The target is the OB fold (BOF) protein from Gammaproteobacteria.

Target sequence: MSYRKNLQPALLALFLVCMAQAASAHHGWSGNTAGEIEITGVVETGVSLSGPHGTMQIRDDEGQLWDITLAPGPRTHRSGLKESTVPLGETVTVQGQRNEDMEMYEAKVRRVIWNGKEFDVYPPK

Starting minibinder: MAELSEEEVLRMLILYYYYEYEYDGDEEEAEEFISFFLNRNFSSKQRARYYRIAMEMFMEMMRRRRQ

Predicted complex (target, then binder):
């Protein structure tokens, strides 16, 4: 048996975790602990699932643009919230937790509400 | 040139999805590493392609498991 086998998933995962410590957390997703928030706004950037988690941008009635963090792609898709579900310009309400950095308008949300439909990207257990 | 192959990138992303989806794991550290690694090695278009392919592969794997 050759010792040149591909890296085992567990060993690769362990290596990746070690490397992550050097990268420093700089995305606001990890700091979404500043309390419950509900935002109603117009979709300016639609749902995107082409990253580590789903994203969208909405503008509230005061003109503030919010960066919305959804669940990772498979989980967000399973909720029914797909990239084509909510057209640009539609009004949605999102519910979740605000980013602790008050200079950033960012929230990680568990639920998106549109046109009477509820999309639980993080459903209650 | 010590760059991961396409297959290795897809495996890493599928492991990430599996960890988050199946175990409700703490995906934040893994997400940080994956984002850092991919951002340094691939263009935004290539990264989007990888995430999409991996998502499709993962969802097919999960569909087959439900037999």
């Amino acid at each position: 048996m050759s010792y040149r086998k591909n890296l085992q998933p567990a060993l690769l995962a362990l290596f990746l975790v070690c490397m992550a410590q050097a990268a420093s957390a700089h995305h606001g997703w990890s700091g979404n602990t500043a309390g419950e928030i509900e935002i109603t706004g117009v979709v300016e950037t639609g749902v995107s699932l082409s990253g580590p988690h789903g994203t969208m941008q909405i503008r509230d009635d005061e003109g503030q643009l919010w960066d919305i963090t959804l669940a990772p792609g498979p989980r967000t898709h399973r909720s029914g919230l797909k990239e084509s579900t909510v057209p640009l310009g539609e009004t949605v309400t999102v519910q979740g937790q605000r980013n602790e950095d008050m200079e950033m308008y960012e929230a990680k949300v568990r639920r998106v509400i549109w046109n009477g439909k509820e999309f639980d990207v993080y459903p209650p257990k | 040139m010590a760059e991961l192959s396409e297959e290795e990138v897809l495996r890493m992303l599928i492991l990430y999805y599996y960890y988050e989806y199946e175990y409700d794991g703490d995906e934040e550290e893994a997400e940080e590493f994956i984002s850092f690694f991919l951002n340094r090695n691939f263009s935004s278009k290539q990264r989007a392609r990888y995430y999409r392919i991996a998502m499709e592969m993962f969802m097919e794997m999960m569909r087959r498991r439900r037999q």

Every structure here was generated by a model, and every effect on binding was predicted from those structures rather than measured.

The first mutant changed Y to T at position 17, in the binder's first helix, where the tyrosine had rested against target P74. The predicted verdict was a badly impaired binder. It had no reliable placement on the target, perhaps because a short threonine cannot cover a proline the way an aromatic ring can. The starting design remained the template, the best design so far and the base for the next edit.

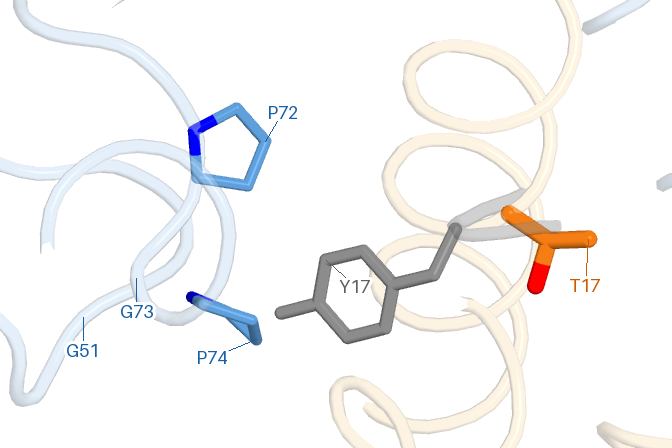
Y to T at binder position 17 near target G51, P72, G73 and P74, with the old side chain in gray, the new one in orange and target residues in blue. Dashes in these pictures mark polar contacts in a single prediction; some don't hold up in repeat predictions, and the text doesn't count them.

In the third helix, Y to N at position 51 replaced a ring that lay across target S50, G51 and P52. Against the template, this mutant was predicted to lose heavily on binding. Its pose was uncertain, but asparagine plausibly offered too little surface to that loop. The binder kept Y51.

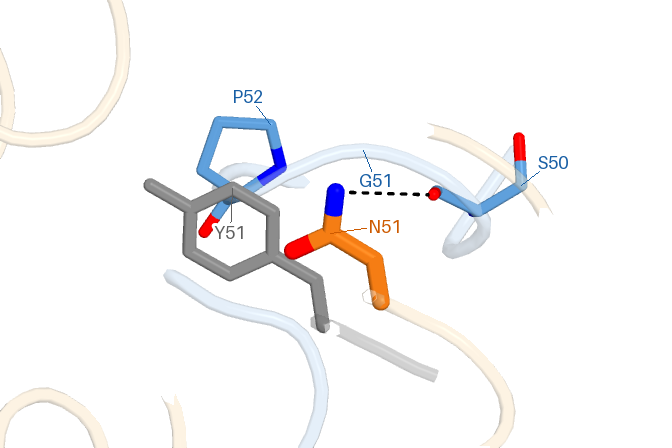
Y to N at binder position 51, with target S50, G51 and P52.

Two second-helix edits came together: E to R at position 31 and F to Y at position 36. Binder E31 had touched target P52 and H53, hydrogen bonding to the histidine, while binder F36 had no consistent partner. The pair was predicted to be detrimental to binding and was dropped. In a shifted pose, the arginine still touched both residues, but it lacked the hydrogen bond and brought its positive charge near target K108. Binder Y36 found no lasting contact, so the arginine is the likelier cause, though it was not tested alone.

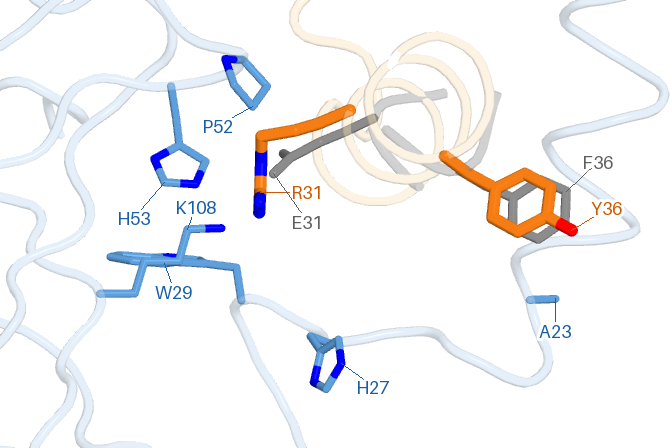
E to R at binder position 31 and F to Y at position 36, with target P52, H53 and K108.

Another mutant combined L to S at position 15, a first-helix site then without a regular contact, and E to N at position 31, the partner of target P52 and H53. The binder's predicted hold was about unchanged, and the template stayed. Asparagine hydrogen bonded to target H53 and the P52 backbone, suggesting that a neutral polar group can serve here. As the pose shifted, binder E28 gained a salt bridge to target K108, while binder Y16 lost its hydrogen bond to the target P52 backbone.

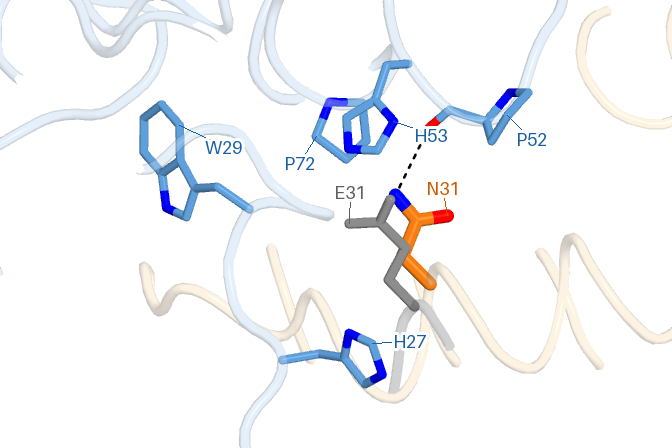
E to N at binder position 31, with target P52, H53 and P72.

E to V at position 31 was paired with F to W at position 58, where a third-helix phenylalanine had touched target P74. Applied to the template, the edits strongly disfavored predicted binding, and no dependable pose emerged. Valine's side chain cannot hydrogen bond to target H53, and tryptophan may have been too bulky, but the two effects could not be separated.

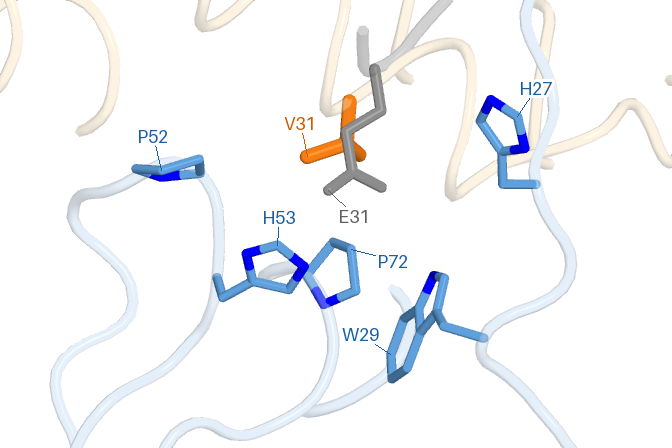
E to V at binder position 31, with target P52, H53 and P72.

On its own, E to L at position 31 replaced the glutamate beside target P52 and H53. The predictions suggested that this binder may well bind less avidly, so it was set aside. Leucine kept the proline contact but lost the histidine, and binder Y16 lost its hydrogen bond to target P52. Together with the arginine, asparagine and valine mutants, this pointed to a preference for hydrogen bonding to target H53.

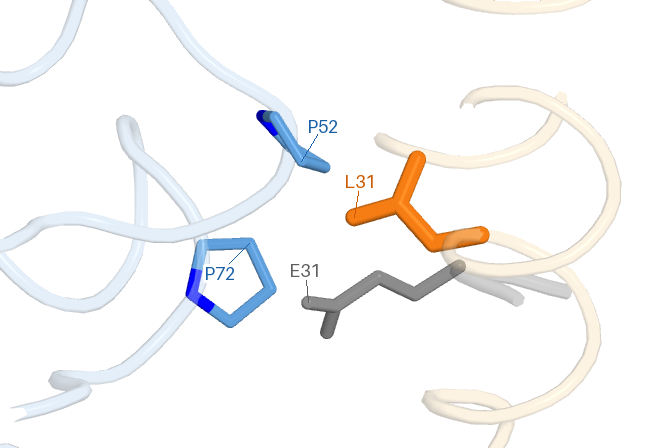
E to L at binder position 31 near target P52 and P72, with the old binder laid onto the new pose.

Y to W at position 51 exchanged the ring on target S50, G51 and P52 for a larger one. The computed verdict was an improved binder, which became the template. Tryptophan lay on target G51 and P52, where glycine's lack of a side chain may leave room for a broad, flat ring. The pose shifted, letting binder Y17 hydrogen bond to the target G51 backbone, while binder E8 and E27 reached target Q8 and P72, respectively. Hydrogen bonds to target R78 and S50 were lost.

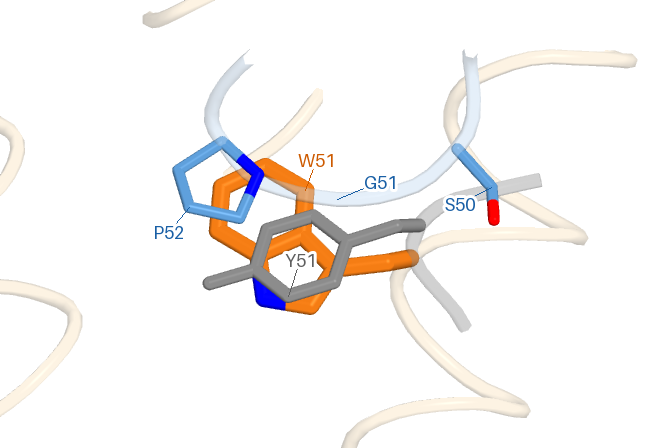
Y to W at binder position 51, with target S50, G51 and P52.

With binder W51 in place, F to V at position 58 altered one of the side chains touching target P74. Against the template, it was expected to lose on binding. Valine still reached the proline, but binder Y16 came away from target P52 and binder E27 from target P72, although the hydrogen bond to target S50 returned. The larger phenylalanine, which was retained, may help seat the binder.

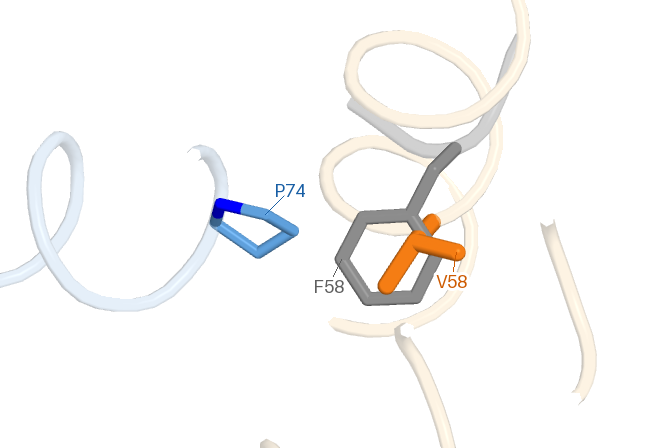
F to V at binder position 58, with target P74.

Next door, M to R at position 59 replaced a methionine nestled against target P74 and H77. This was predicted to be severely detrimental to binding. Arginine only grazed the histidine and left the proline, and the shifted binder lost packing against target Q8, P72 and R75. A charged tip probably suits this spot much less than methionine's flexible, nonpolar chain.

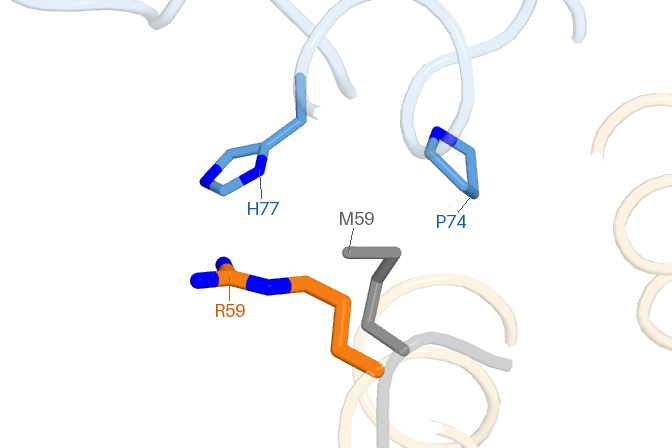
M to R at binder position 59, with target P74 and H77.

Y to R at position 17 came with D to E at position 24. The tyrosine now touched target P72 and P74 besides bonding to the G51 backbone, and the aspartate, in a binder loop, formed a salt bridge with target R75. The predicted hold loosened drastically, leaving no trustworthy pose. Loss of the aromatic ring would fit the earlier threonine result, though the edit at position 24 may have contributed.

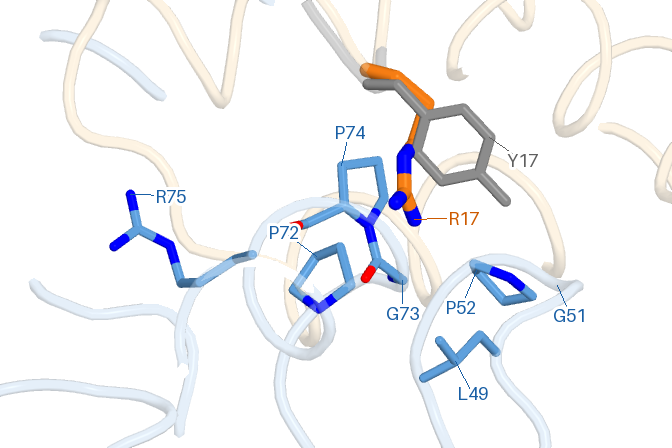
Y to R at binder position 17, laid onto the earlier design's pose, with target G51, P72, P74 and R75.

E to L at position 31 was then made on the W51 template, where the glutamate still touched target P52 and hydrogen bonded to target H53. Here the edit strongly disfavored modelled binding, and the binder could not be placed with confidence. The missing hydrogen bond was again a plausible cause, but the contacts did not explain why the penalty was larger this time.

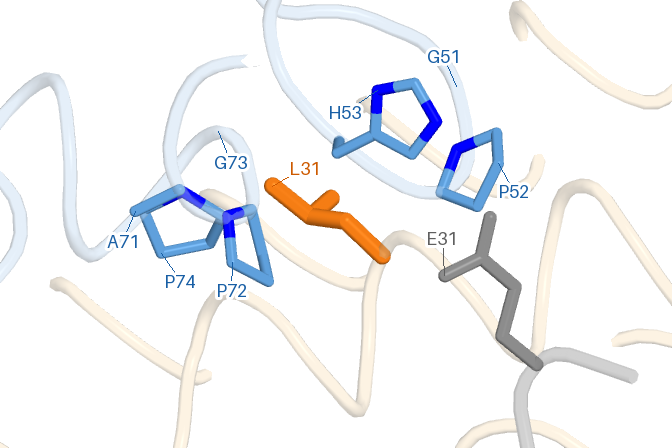
E to L at binder position 31, laid onto the earlier design's pose, with target P52, H53 and P72.

Near the binder's N terminus, S to T at position 5 accompanied M to Q at position 12. The loop serine had no stable partner, while the first-helix methionine leaned on target F15. By prediction, this mutant may well bind far less avidly, and neither edit was kept. There was no convincing pose to inspect. Polar glutamine may be a poor match for a phenylalanine ring, but that edit was never isolated.

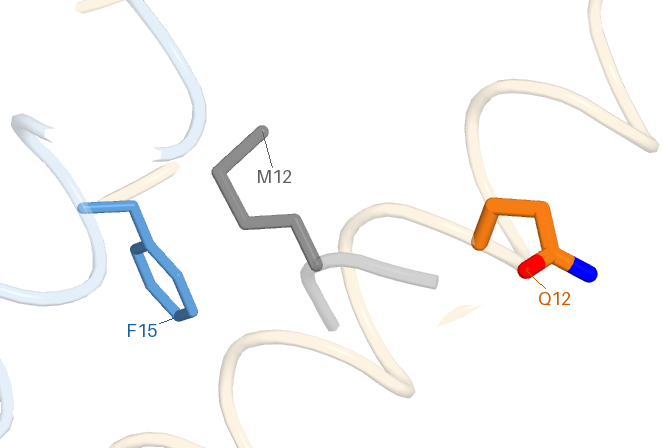
M to Q at binder position 12, laid onto the earlier design's pose, with target F15.

M to F at position 55 changed a third-helix residue that spanned target L49, G73 and P74. The verdict was a predicted improvement, and binder F55 joined W51 in the template. Phenylalanine kept those contacts and added target S50, suggesting that its ring filled the space between the two target segments more fully. In the adjusted pose, binder R52 regained its hydrogen bond to target S50, while binder E8 left target Q8 and binder Y17 left target P72.

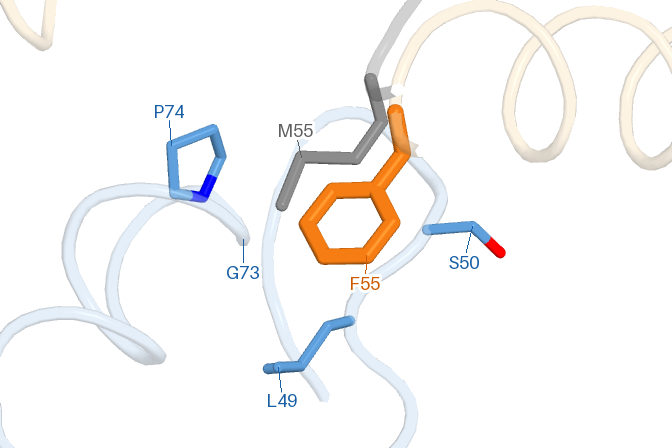
M to F at binder position 55, with target L49, S50, G73 and P74.

On this template, W to Y at position 51 restored the original residue where tryptophan now covered target S50, G51 and P52. The reversion was predicted to lose on binding, so tryptophan stayed. Tyrosine touched the same residues, but the pose moved, binder R52 and F55 stopped packing against target S50, and binder Y17 lost its bond to the target G51 backbone. That bond had arrived with tryptophan and now left with it, so the larger ring may work partly by positioning other binder residues.

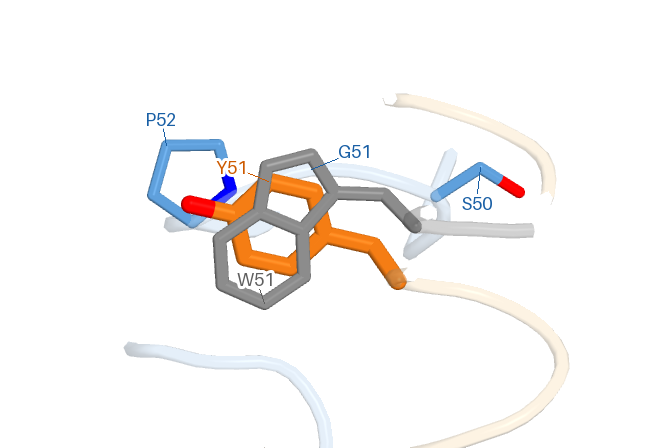
W to Y at binder position 51, with target S50, G51 and P52.

Y to E at position 16 replaced a first-helix tyrosine that touched target P52 and P72 and hydrogen bonded to the P52 backbone. The edit was predicted to be highly detrimental to binding, and no well-defined complex resulted. Glutamate has neither a ring to lay against prolines nor a hydroxyl to offer a backbone carbonyl, which could account for the loss.

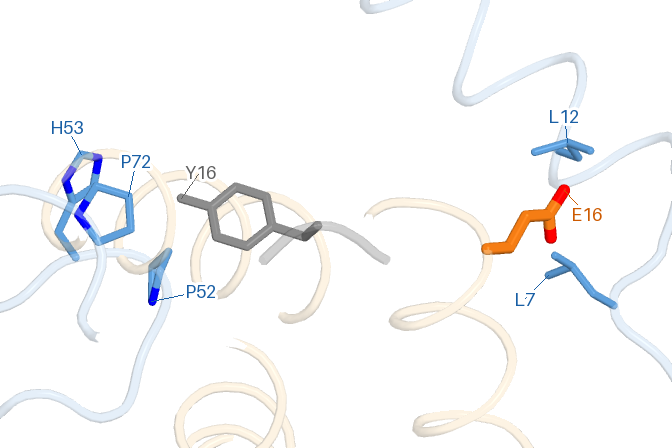
Y to E at binder position 16, laid onto the earlier design's pose, with target P52, H53 and P72.

E to K at position 3 reversed a charge in the binder's opening loop, at a site with no persistent target contact. The modelled hold was essentially unchanged, and the edit was not adopted. Lysine found no steady partner either, so charge here probably matters little.

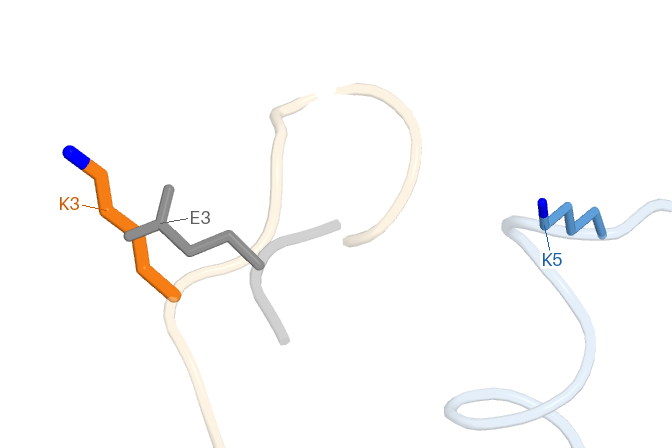
E to K at binder position 3, with target K5.

In the second helix, F to V at position 33 replaced a ring that met target F15 and C18. Applied to the template, the edit was roughly neutral for predicted binding. Valine made no lasting contact, the pose shifted, and binder R52 lost its hydrogen bond to target S50. Those contacts appeared dispensable, although the template kept its phenylalanine.

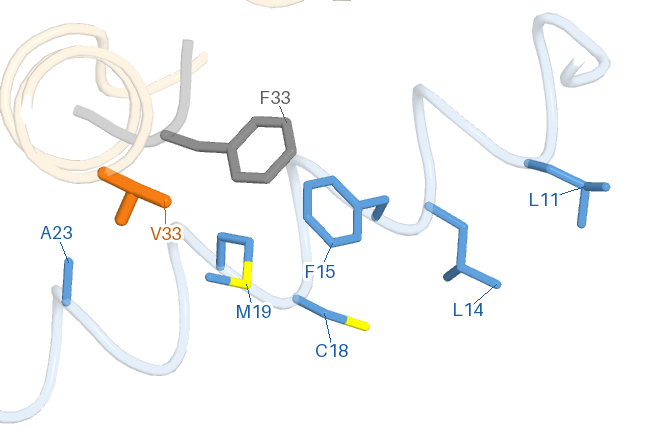
F to V at binder position 33, with target L14, F15, C18 and M19.

E to H at position 28, also in the second helix, replaced a glutamate that touched target G28 and S30 and hydrogen bonded to the target's S30 side chain and its W29 and S30 backbone. The calculations suggested that this mutant may well bind just as before, and the template stood. Histidine merely brushed target G28 and S30, so the contacts did not explain the tie.

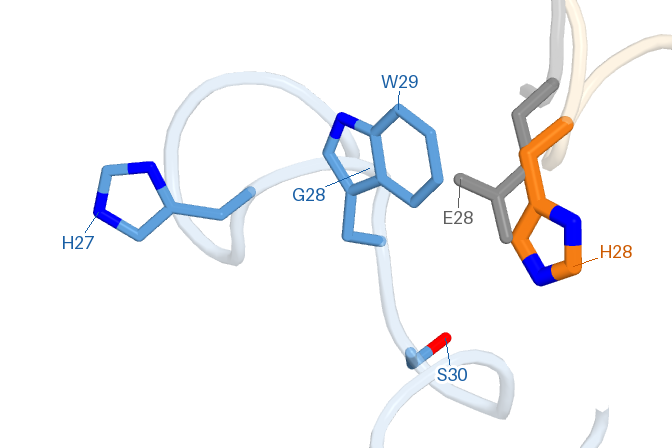
E to H at binder position 28, with target H27, G28, W29 and S30.

E to W at position 27 was combined with S to N at position 35. The loop glutamate had touched target H53 and P72, with a salt bridge to target K108 and a hydrogen bond to target Y122, while the second-helix serine had no regular contact. The predicted verdict was an improved binder, and both edits were kept. In a shifted pose, tryptophan settled on a different patch, target M19, A22 and A23, while asparagine only skimmed target P52. Binder D26 gained a backbone-to-backbone hydrogen bond with target A22 and contact with target H27. The salt bridge from binder D24 to target R75 was lost, as was the hydrogen bond from binder R52 to target S50. Covering the nonpolar patch could explain the gain, but neither edit was tested alone.

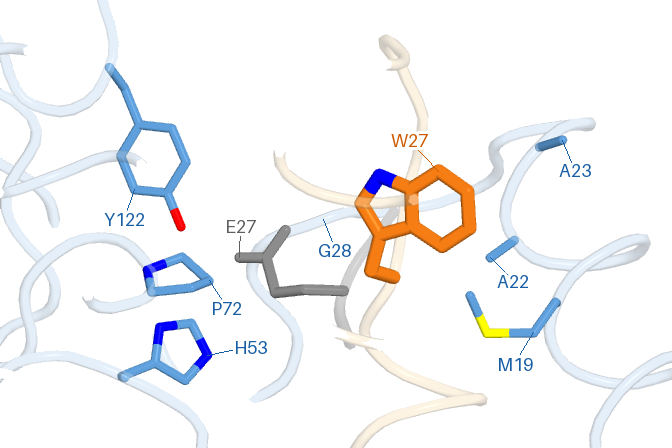
E to W at binder position 27, with target M19, A22, A23, H53, P72 and Y122.

That mutant was the best design overall. Carrying W27, N35, W51 and F55, it had a confidently modelled interface and was predicted to bind far better than the starting design.

Final sequence: MAELSEEEVLRMLILYYYYEYEYDGDWEEAEEFINFFLNRNFSSKQRARYWRIAFEMFMEMMRRRRQ

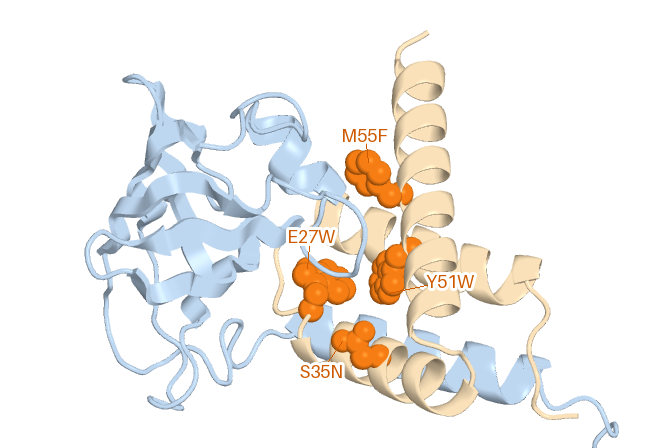
The final complex, with the target in pale blue, the binder in pale orange and side chains that differ from the start as orange spheres.

For this target, the predictions favor aromatic and nonpolar side chains over two proline-containing stretches, target L49 to P52 and P72 to P74. On the binder, that means tyrosines at positions 16 and 17, which combine ring packing with hydrogen bonds to the target backbone, along with tryptophan at 51, phenylalanines at 55 and 58, and methionine at 59. Beside this core, they favor a hydrogen-bonding partner for target H53 at position 31, either glutamate or possibly asparagine.

Nonpolar contacts from binder M12 to target F15 and from binder W27 to target M19, A22 and A23 also look favorable, though the evidence came from paired edits. Salt bridges from binder E20 to target R75 and binder R52 to target E83 appeared in both the starting and final designs, but neither position was edited. Binder positions 3, 28 and 33 tolerated the substitutions tried. The predictions argue against shrinking the core rings, putting charged or small polar side chains in place of the core residues, and using leucine, or probably valine or arginine, at position 31.